The target is a DUF669 domain-containing protein, with this sequence: MATVSLKEITESSGRPYLPNGTYTLRIVEAERKVSSKGNDMVAVVAEVVEPTEVNGPNGFVEVGGVQVRDYPLIPSRSLKEYHKIFDLPEEFELEDYDEIADGIKGKAFKAVLYTKSEARMDEITGDPMIDPISNQPLATYRYNVERRLEAAPDHDLG

The starting binder is a nanobody, numbered sequentially along its chain: QVQLQESGGGLVQAGDSLRLSCTTSGSTYSINAYGWFRQAPGEEREFGASIDDDGYTHYADSVKGRFTISRDNAKNTVYLQMNSLKAEDTAVYYCAAKEYPTDDDEPGVLYWGQGTQVTVSS

A model of the two together, with the target as the first chain:
């Protein structure tokens, strides 16, 4: 069986590939946010708790602590999933949502993640970022939460 | 939601070095990238340097090799180290921060500091 090598593939530094699948995440930040269009949402920042290592395109990589971001609108099906898994109120006043969002910090849940590979752009200028050695575009990964499945017990990787 | 505070500007001689700082506060978890821009008198604001959350940097040709952007996440601070300063580097220097995009804000929202004056005498 032939060995395939990925050594020549340029990868994004500081951000690993996460295979599509189910992960345990822990919420490290959650706050109510209003978009530039005036729509209410929740900014959720979570980190991967389990698995701590995955087999990516360039071999095994450490993924414990990788941050995943999710921005469910208020209201939305995505937000309903959070409310279901954490047994949050089905009805609420919008002014109370800051407290509700604060209440989910530190909670863990199982999620289905989907990773998109994208060309790396300078976030400030919008210009493509080029690897000066290979003269090829650098790549990055955007992690998306497809599903929020169930609450999980809090646990610490270390 | 995000606030930026520049410091470190001033009057220096050509050939000197100067380090600018930009401290961020508020919802710093939402910030994807930082940048430094500058505006000389009578000119439009121009890009100088940028650094993203993964540590990747980008520089305008006019400052490449002389300026270095860096960040200290523990202090929520971004730096611009300016070496071999020239009279043409005289400008107001602005810190900028850009949020991660959301469904409603793509690209993400850009915030600006108030600016700090750098004057390089020949």
């Amino acid at each position: 069986m032939a060995t395939v090598s990925l050594k020549e593939i340029t990868e994004s530094s500081g951000r690993p590939y996460l295979p599509n699948g189910t992960y345990t995440l822990r919420i490290v930040e959650a706050e109510r946010k209003v978009s530039s269009k005036g729509n209410d949402m929740v900014a959720v920042v979570a980190e991967v708790v389990e698995p701590t290592e995955v087999n990516g395109p360039n071999g095994f990589v450490e993924v414990g602590g990788v941050q995943v971001r999710d921005y469910p609108l208020i209201p939305s099906r995505s937000l309903k999933e959070y409310h279901k898994i954490f047994d949050l109120p089905e009805e609420f006043e919008l002014e109370d949502y800051d407290e509700i969002a604060d209440g989910i910090k530190g909670k863990a849940f199982k999620a289905v993640l989907y990773t998109k590979s994208e060309a790396r752009m300078d976030e400030i200028t919008g210009d493509p970022m080029i690897d000066p050695i290979s003269n090829q575009p650098l790549a990055t990964y955007r992690y998306n939460v497809e599903r929020r499945l169930e609450a999980a017990p809090d646990h610490d990787l270390g | 939601q995000v606030q930026l505070q520049e410091s470190g500007g001033g009057l220096v001689q050509a050939g000197d070095s100067l380090r600018l700082s930009c401290t961020t506060s508020g919802s710093t978890y939402s910030i994807n990238a930082y940048g430094w821009f500058r505006q000389a008198p009578g000119e439009e604001r121009e890009f100088g340097a940028s650094i993203d959350d993964d540590g990747y940097t980008h520089y305008a040709d006019s400052v490449k090799g002389r300026f270095t952007i860096s960040r200290d996440n523990a202090k929520n601070t971004v730096y611009l180290q300016m070496n071999s300063l020239k009279a043409e580097d005289t400008a107001v220097y602005y810190c900028a921060a850009k949020e991660y995009p959301t469904d409603d804000d793509e690209p993400g929202v850009l915030y600006w500091g108030q600016g700090t004056q750098v004057t390089v005498s020949s």

Every structure and binding outcome here is a computed prediction, and nothing has been measured.

Is binding to the target preserved in trial 1, the Y100E variant? No, it is predicted to fall. In CDR3, Y100 lies against the target's R69 and hydrogen bonds to it. Glutamate makes a salt bridge there and a hydrogen bond to the target's Y71, but the binder's E106 loses its salt bridge to R142. The new charge pair may not repay that loss and the removal of the ring. The starting sequence remains the working design.

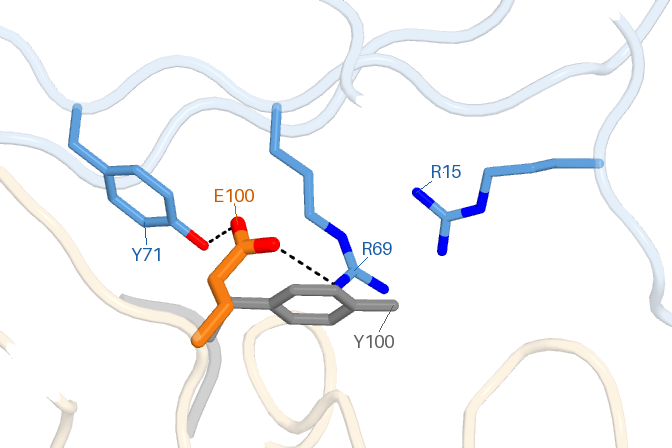
Y100E near the target's R15, R69 and Y71, with the old side chain gray, the new one orange and target residues blue. Dashes in these pictures mark polar contacts in a single prediction; the description keeps to bonds found in a majority of the models.

Does E99W, in trial 2, give a stronger binder, a weaker one or no change? A much weaker one, by prediction. E99 in CDR3 forms a salt bridge with the target's K33, which a bulky, neutral tryptophan cannot do. The variant cannot be placed reliably on the target, so blaming lost charge or added bulk is only an inference.

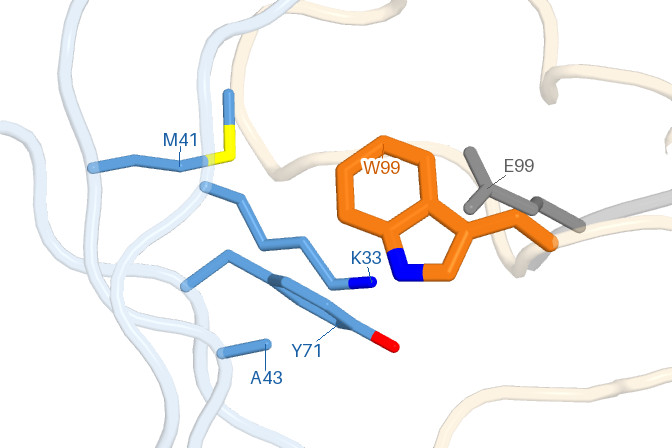
E99W with the target's K33, M41, A43 and Y71.

Does trial 3, N32Q/D53E, compromise binding relative to the working design? No, it is a predicted improvement. In CDR1, Q32 still touches the target's E123, though without the hydrogen bond N32 made. In CDR2, D53 only grazed the target's R69, whereas the longer glutamate rests against R15 and forms a salt bridge with it. That extra reach is a plausible explanation, but the two substitutions are not separated. Both enter the working design.

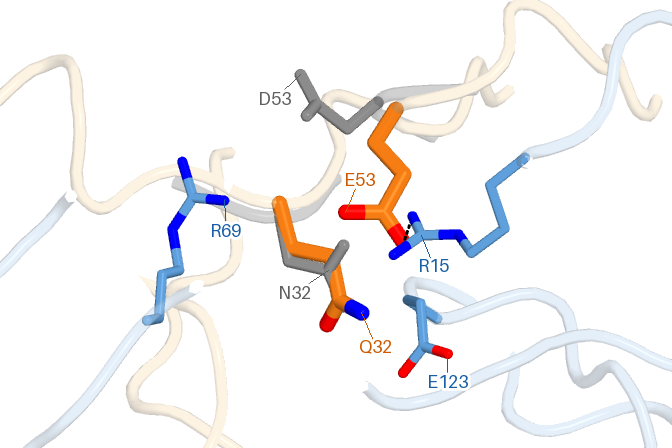
N32Q/D53E with the target's R15, R69 and E123.

Would S50P/Y56F/T102V, in trial 4, hurt the binder's grip? Yes, the predicted grip is far weaker. Proline at CDR2 position 50 gives up serine's hydrogen bond to the target's D122 and its contact with I124. F56 keeps the target's R120 and M129 and adds L138, while V102 in CDR3 stays against M41 and Y71. The binder shifts, its A33 and F47 leave I124, and F47 also leaves T125. Disruption of this patch may be the cost, though no single substitution can be blamed.

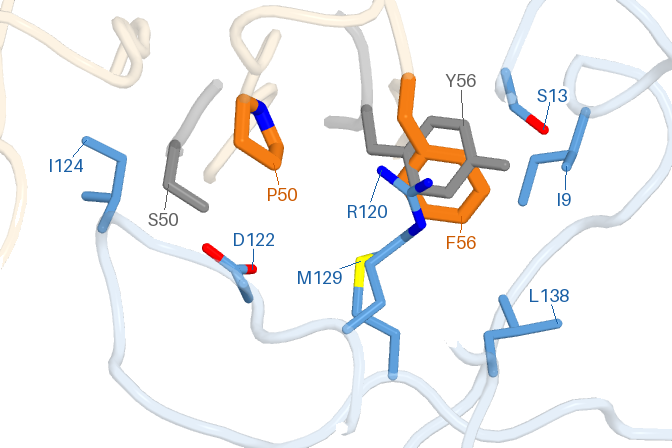
S50P and Y56F near the target's R120, D122, I124, M129 and L138.

Is binding preserved with Y56K/Y100F/T102S in trial 5? No, it is predicted to drop sharply. Lysine at 56 keeps the target's M129 but loses R120, whose positive charge may repel it. F100 retains contact with the target's R69 but lacks a hydroxyl for hydrogen bonding. S102 still meets M41 and Y71, although the binder's D104 loses M41. Any of the three could contribute.

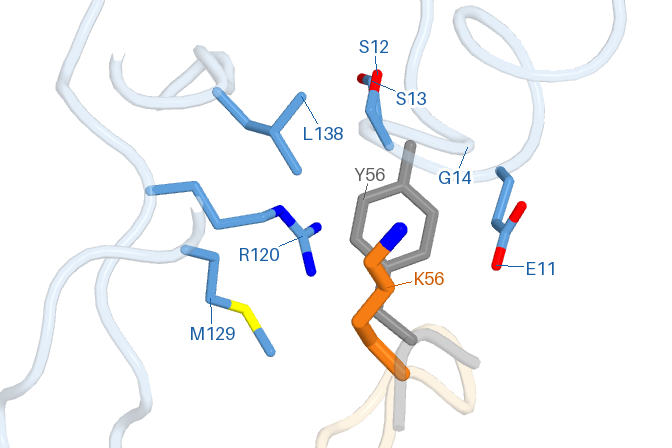
Y56K near the target's S13, R120, M129 and L138.

Where does trial 6, E53D/T102S, belong: stronger, weaker or unchanged? Its predicted binding is weaker. D53 keeps the salt bridge to the target's R15 but no longer lies against that side chain. S102 has the same partners as threonine with one methyl group fewer, and the binder's D54 and D104 lose the target's G14 and M41, respectively. Shortening both side chains probably loosens the fit.

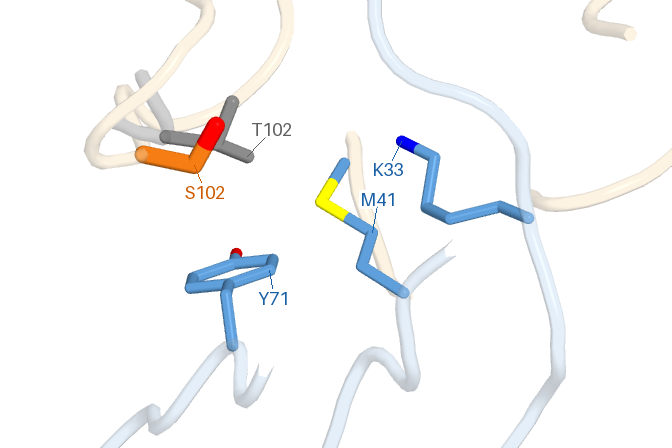
T102S with the target's K33, M41 and Y71.

Does Y29I/H58K/E99D, in trial 7, compromise binding? No, predicted binding improves. I29 in CDR1 gives up tyrosine's hydrogen bond to the target's E31, but touches A43 and V45 as well as E29 and E31 and keeps the backbone hydrogen bond to R69. A branched hydrocarbon suits those nonpolar strand residues. In CDR2, K58 trades histidine's hydrogen bond to the target's D122 for one to T125 and a salt bridge to D127. D99 retains the bridge to K33. The credit cannot be divided, and all three join the working design.

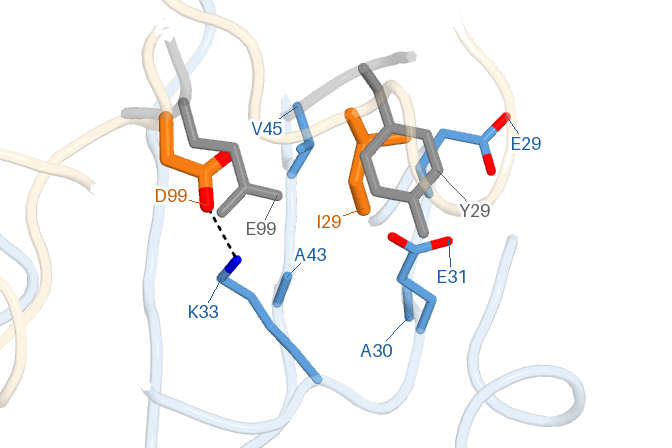
Y29I and E99D near the target's E29, E31, K33, A43 and V45.

Would trial 8, D54G/Y56F/L110Y, hurt the grip? Yes, severely, according to the prediction. D54 in CDR2 forms salt bridges with the target's R15 and R120, and glycine can make neither. F56 removes a hydroxyl beside R120 and M129, while Y110 adds bulk in CDR3 where leucine only brushed the target's I124. No trustworthy bound structure emerges, so the missing acid is a suspect without being an established cause.

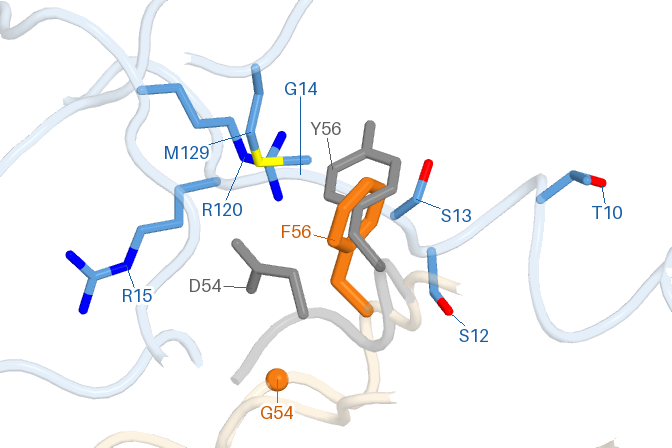
D54G and Y56F near the target's S13, R15, R120 and M129.

Is binding preserved in the K58R variant of trial 9? It is preserved and improved, in the prediction. Arginine keeps lysine's salt bridge to the target's D127 and hydrogen bond to T125, and adds a salt bridge to D122 and contact with M129. Its broad guanidinium group appears able to serve both aspartates at once. Elsewhere the binder's K98 settles against E123, while F47 loses I124. This lone substitution is carried into the working design.

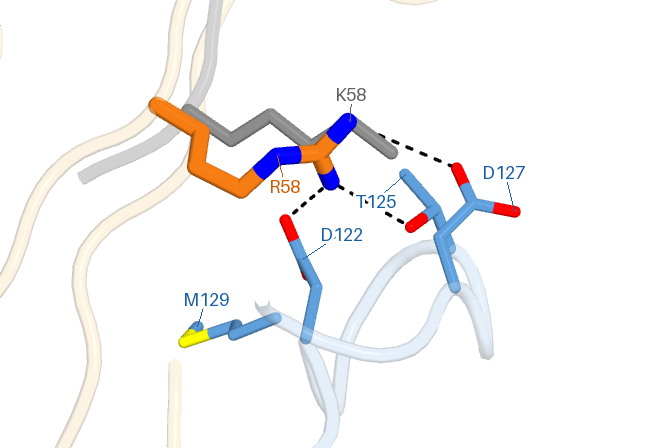
K58R with the target's D122, T125, D127 and M129.

Is R58K/T102P/L110M, in trial 10, a stronger binder, a weaker one or much the same? It is computed to be weaker. K58 loses the salt bridge to the target's D122, the hydrogen bond to T125 and the contact with M129. The binder's P101 and P102 gain backbone hydrogen bonds to R142, and M110 rests against I124, but D104 leaves the target's S35. The gains apparently fail to cover these losses.

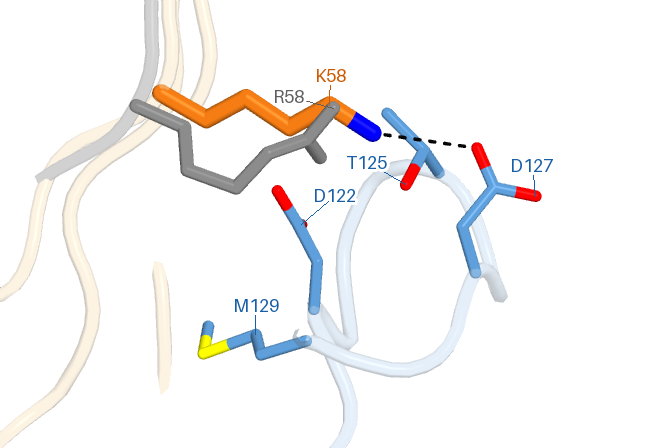
R58K with the target's D122, T125, D127 and M129.

Does T102F, in trial 11, compromise binding relative to the working design? Yes, the predicted loss is large. Threonine sits against the target's M41 and Y71, which might seem good neighbours for an aromatic ring. Yet the variant has no dependable placement on the target. The site may have too little room for phenylalanine, although there are no reliable contacts to confirm this.

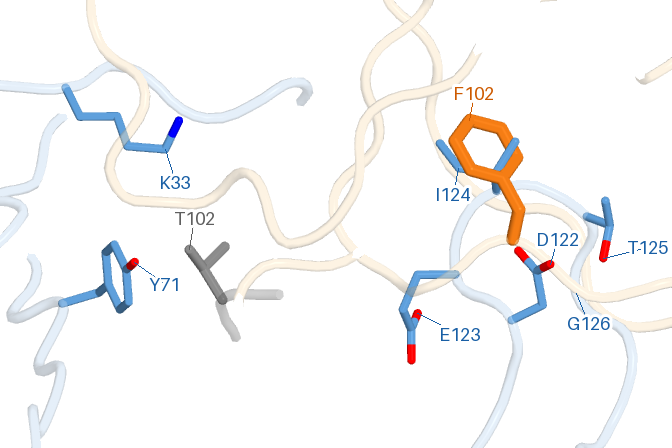
T102F laid onto the earlier design's pose, near the target's K33, Y71, E123 and I124.

Would D54S/R58K/L110M, in trial 12, hurt the grip? Yes, it is expected to weaken binding. S54 exchanges the salt bridges to the target's R15 and R120 for a backbone-directed hydrogen bond to S13. K58 makes only marginal contact with the target's D122, T125 and D127, and the binder's K98 loses its salt bridge to E123. M110 again meets I124, but this seems a poor trade for so much charge pairing.

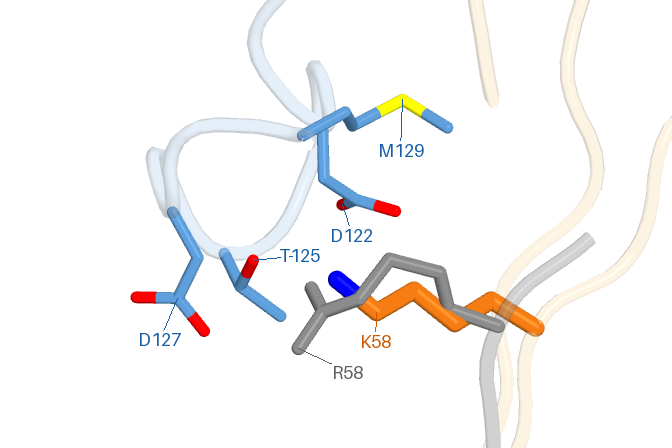
R58K beside the target's D122, T125, D127 and M129.

Is binding preserved in trial 13, D54S/T102P/L110M? No, the modelled binding is greatly reduced. S54 only skims the target's S13 and R120, with both salt bridges gone. P102 forms a backbone hydrogen bond to R142 and M110 touches I124. However, the binder's E53 no longer rests on R15, K98 loses its salt bridge to E123, and D104 loses its hydrogen bond to S35. The damage appears to span both CDR2 and CDR3.

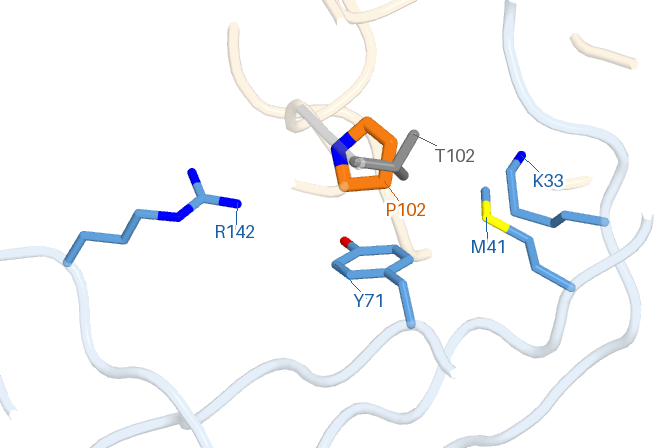
T102P with the target's K33, M41, Y71 and R142.

Should trial 14, T102P/L110M, be classed as stronger, weaker or unchanged? As weaker, by prediction. P102 and M110 make the same contacts as in trial 13, and E53, K98 and D104 suffer the same losses. The binder also shifts, bringing its S27 and S30 to the target's K33. The decline is smaller than in trial 13, which differs only by D54S, so the comparison supports keeping the aspartate.

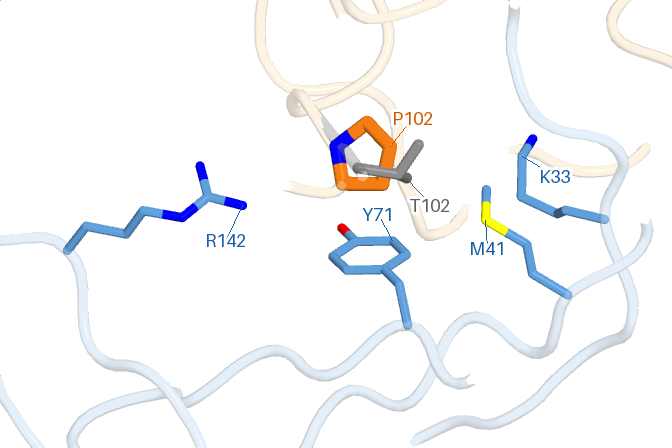
T102P beside the target's K33, M41, Y71 and R142.

Does T102D, in trial 15, compromise binding? Yes, it lowers the predicted affinity. Aspartate keeps the contacts with the target's M41 and Y71 and adds a salt bridge to K33, so the contacts do not explain the result. One possibility is that a charge is costly to bury between these largely nonpolar residues, especially when the binder's D99 already pairs with K33.

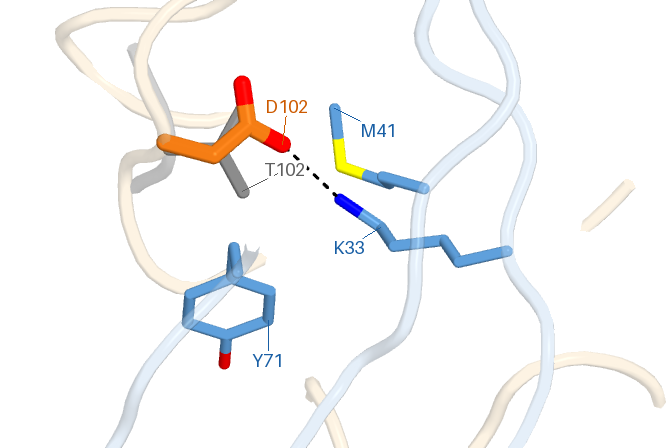
T102D with the target's K33, M41 and Y71.

Would T102P alone, in trial 16, hurt the grip? Yes, a large loss is predicted. Proline still touches the target's M41 and Y71, but the binder's D104 leaves S35 and forms salt bridges with K116 and R142, while E53 stops lying against R15. Proline's constrained backbone may reshape CDR3 unfavorably. The milder loss in trial 14 suggests that L110M cushions this substitution, though methionine is never tried on its own.

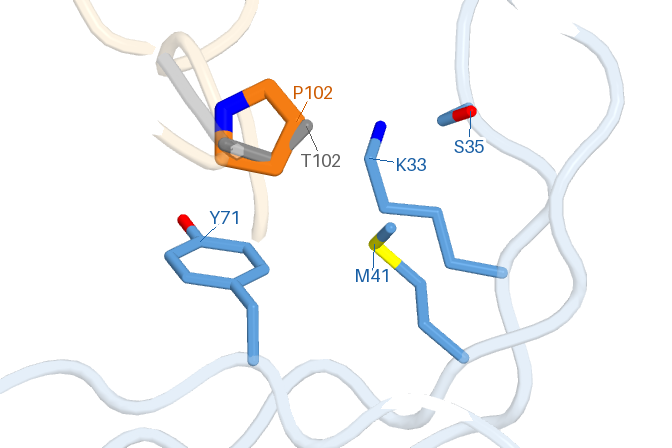
T102P with the target's K33, S35, M41 and Y71.

The best design overall comes from trial 9 and carries Y29I/N32Q/D53E/H58R/E99D. It is predicted to bind far better than the start, with a confidently modelled interface.

Its sequence is: QVQLQESGGGLVQAGDSLRLSCTTSGSTISIQAYGWFRQAPGEEREFGASIDEDGYTRYADSVKGRFTISRDNAKNTVYLQMNSLKAEDTAVYYCAAKDYPTDDDEPGVLYWGQGTQVTVSS

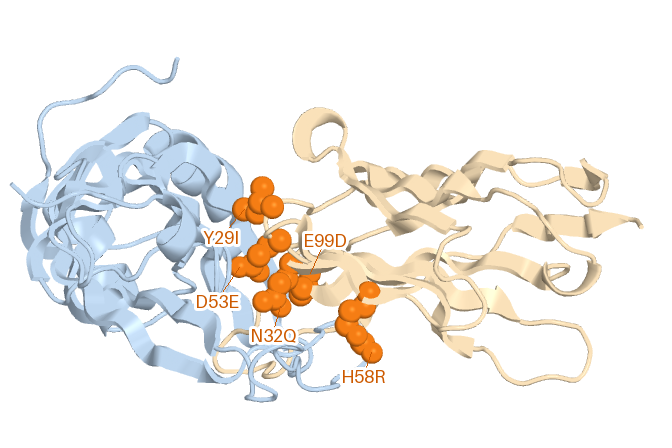
The final complex, with the target pale blue, the binder pale orange and the side chains that differ from the start as orange spheres.

The predictions favor a binder that matches the target's charges at well-defined positions. In CDR2, that means D52, E53 and D54 facing the target's R15 and R120, and arginine at 58 spanning D122 and D127. Between them, the binder's S50 hydrogen bonds to D122 and Y56 covers R120 and M129, while A33, F37 and F47 surround the target's I124 and T125. In CDR1, isoleucine at 29 fits against the target's A43 and V45, although its benefit, like that of Q32, E53 and D99, is seen only in combination.

In CDR3, the predictions favor K98 against the target's E123, an acid at 99 for K33, tyrosine at 100 against R69, and the small, neutral threonine at 102 against M41 and Y71. The binder's D104 and D105 hold the target's stretch from S35 to N39, and E106 pairs with R142. The predictions disfavor large aromatics at 99 or 102, proline at 102, removal of the acid at 54, and new acids at 100 or 102, where predicted binding falls despite an added salt bridge.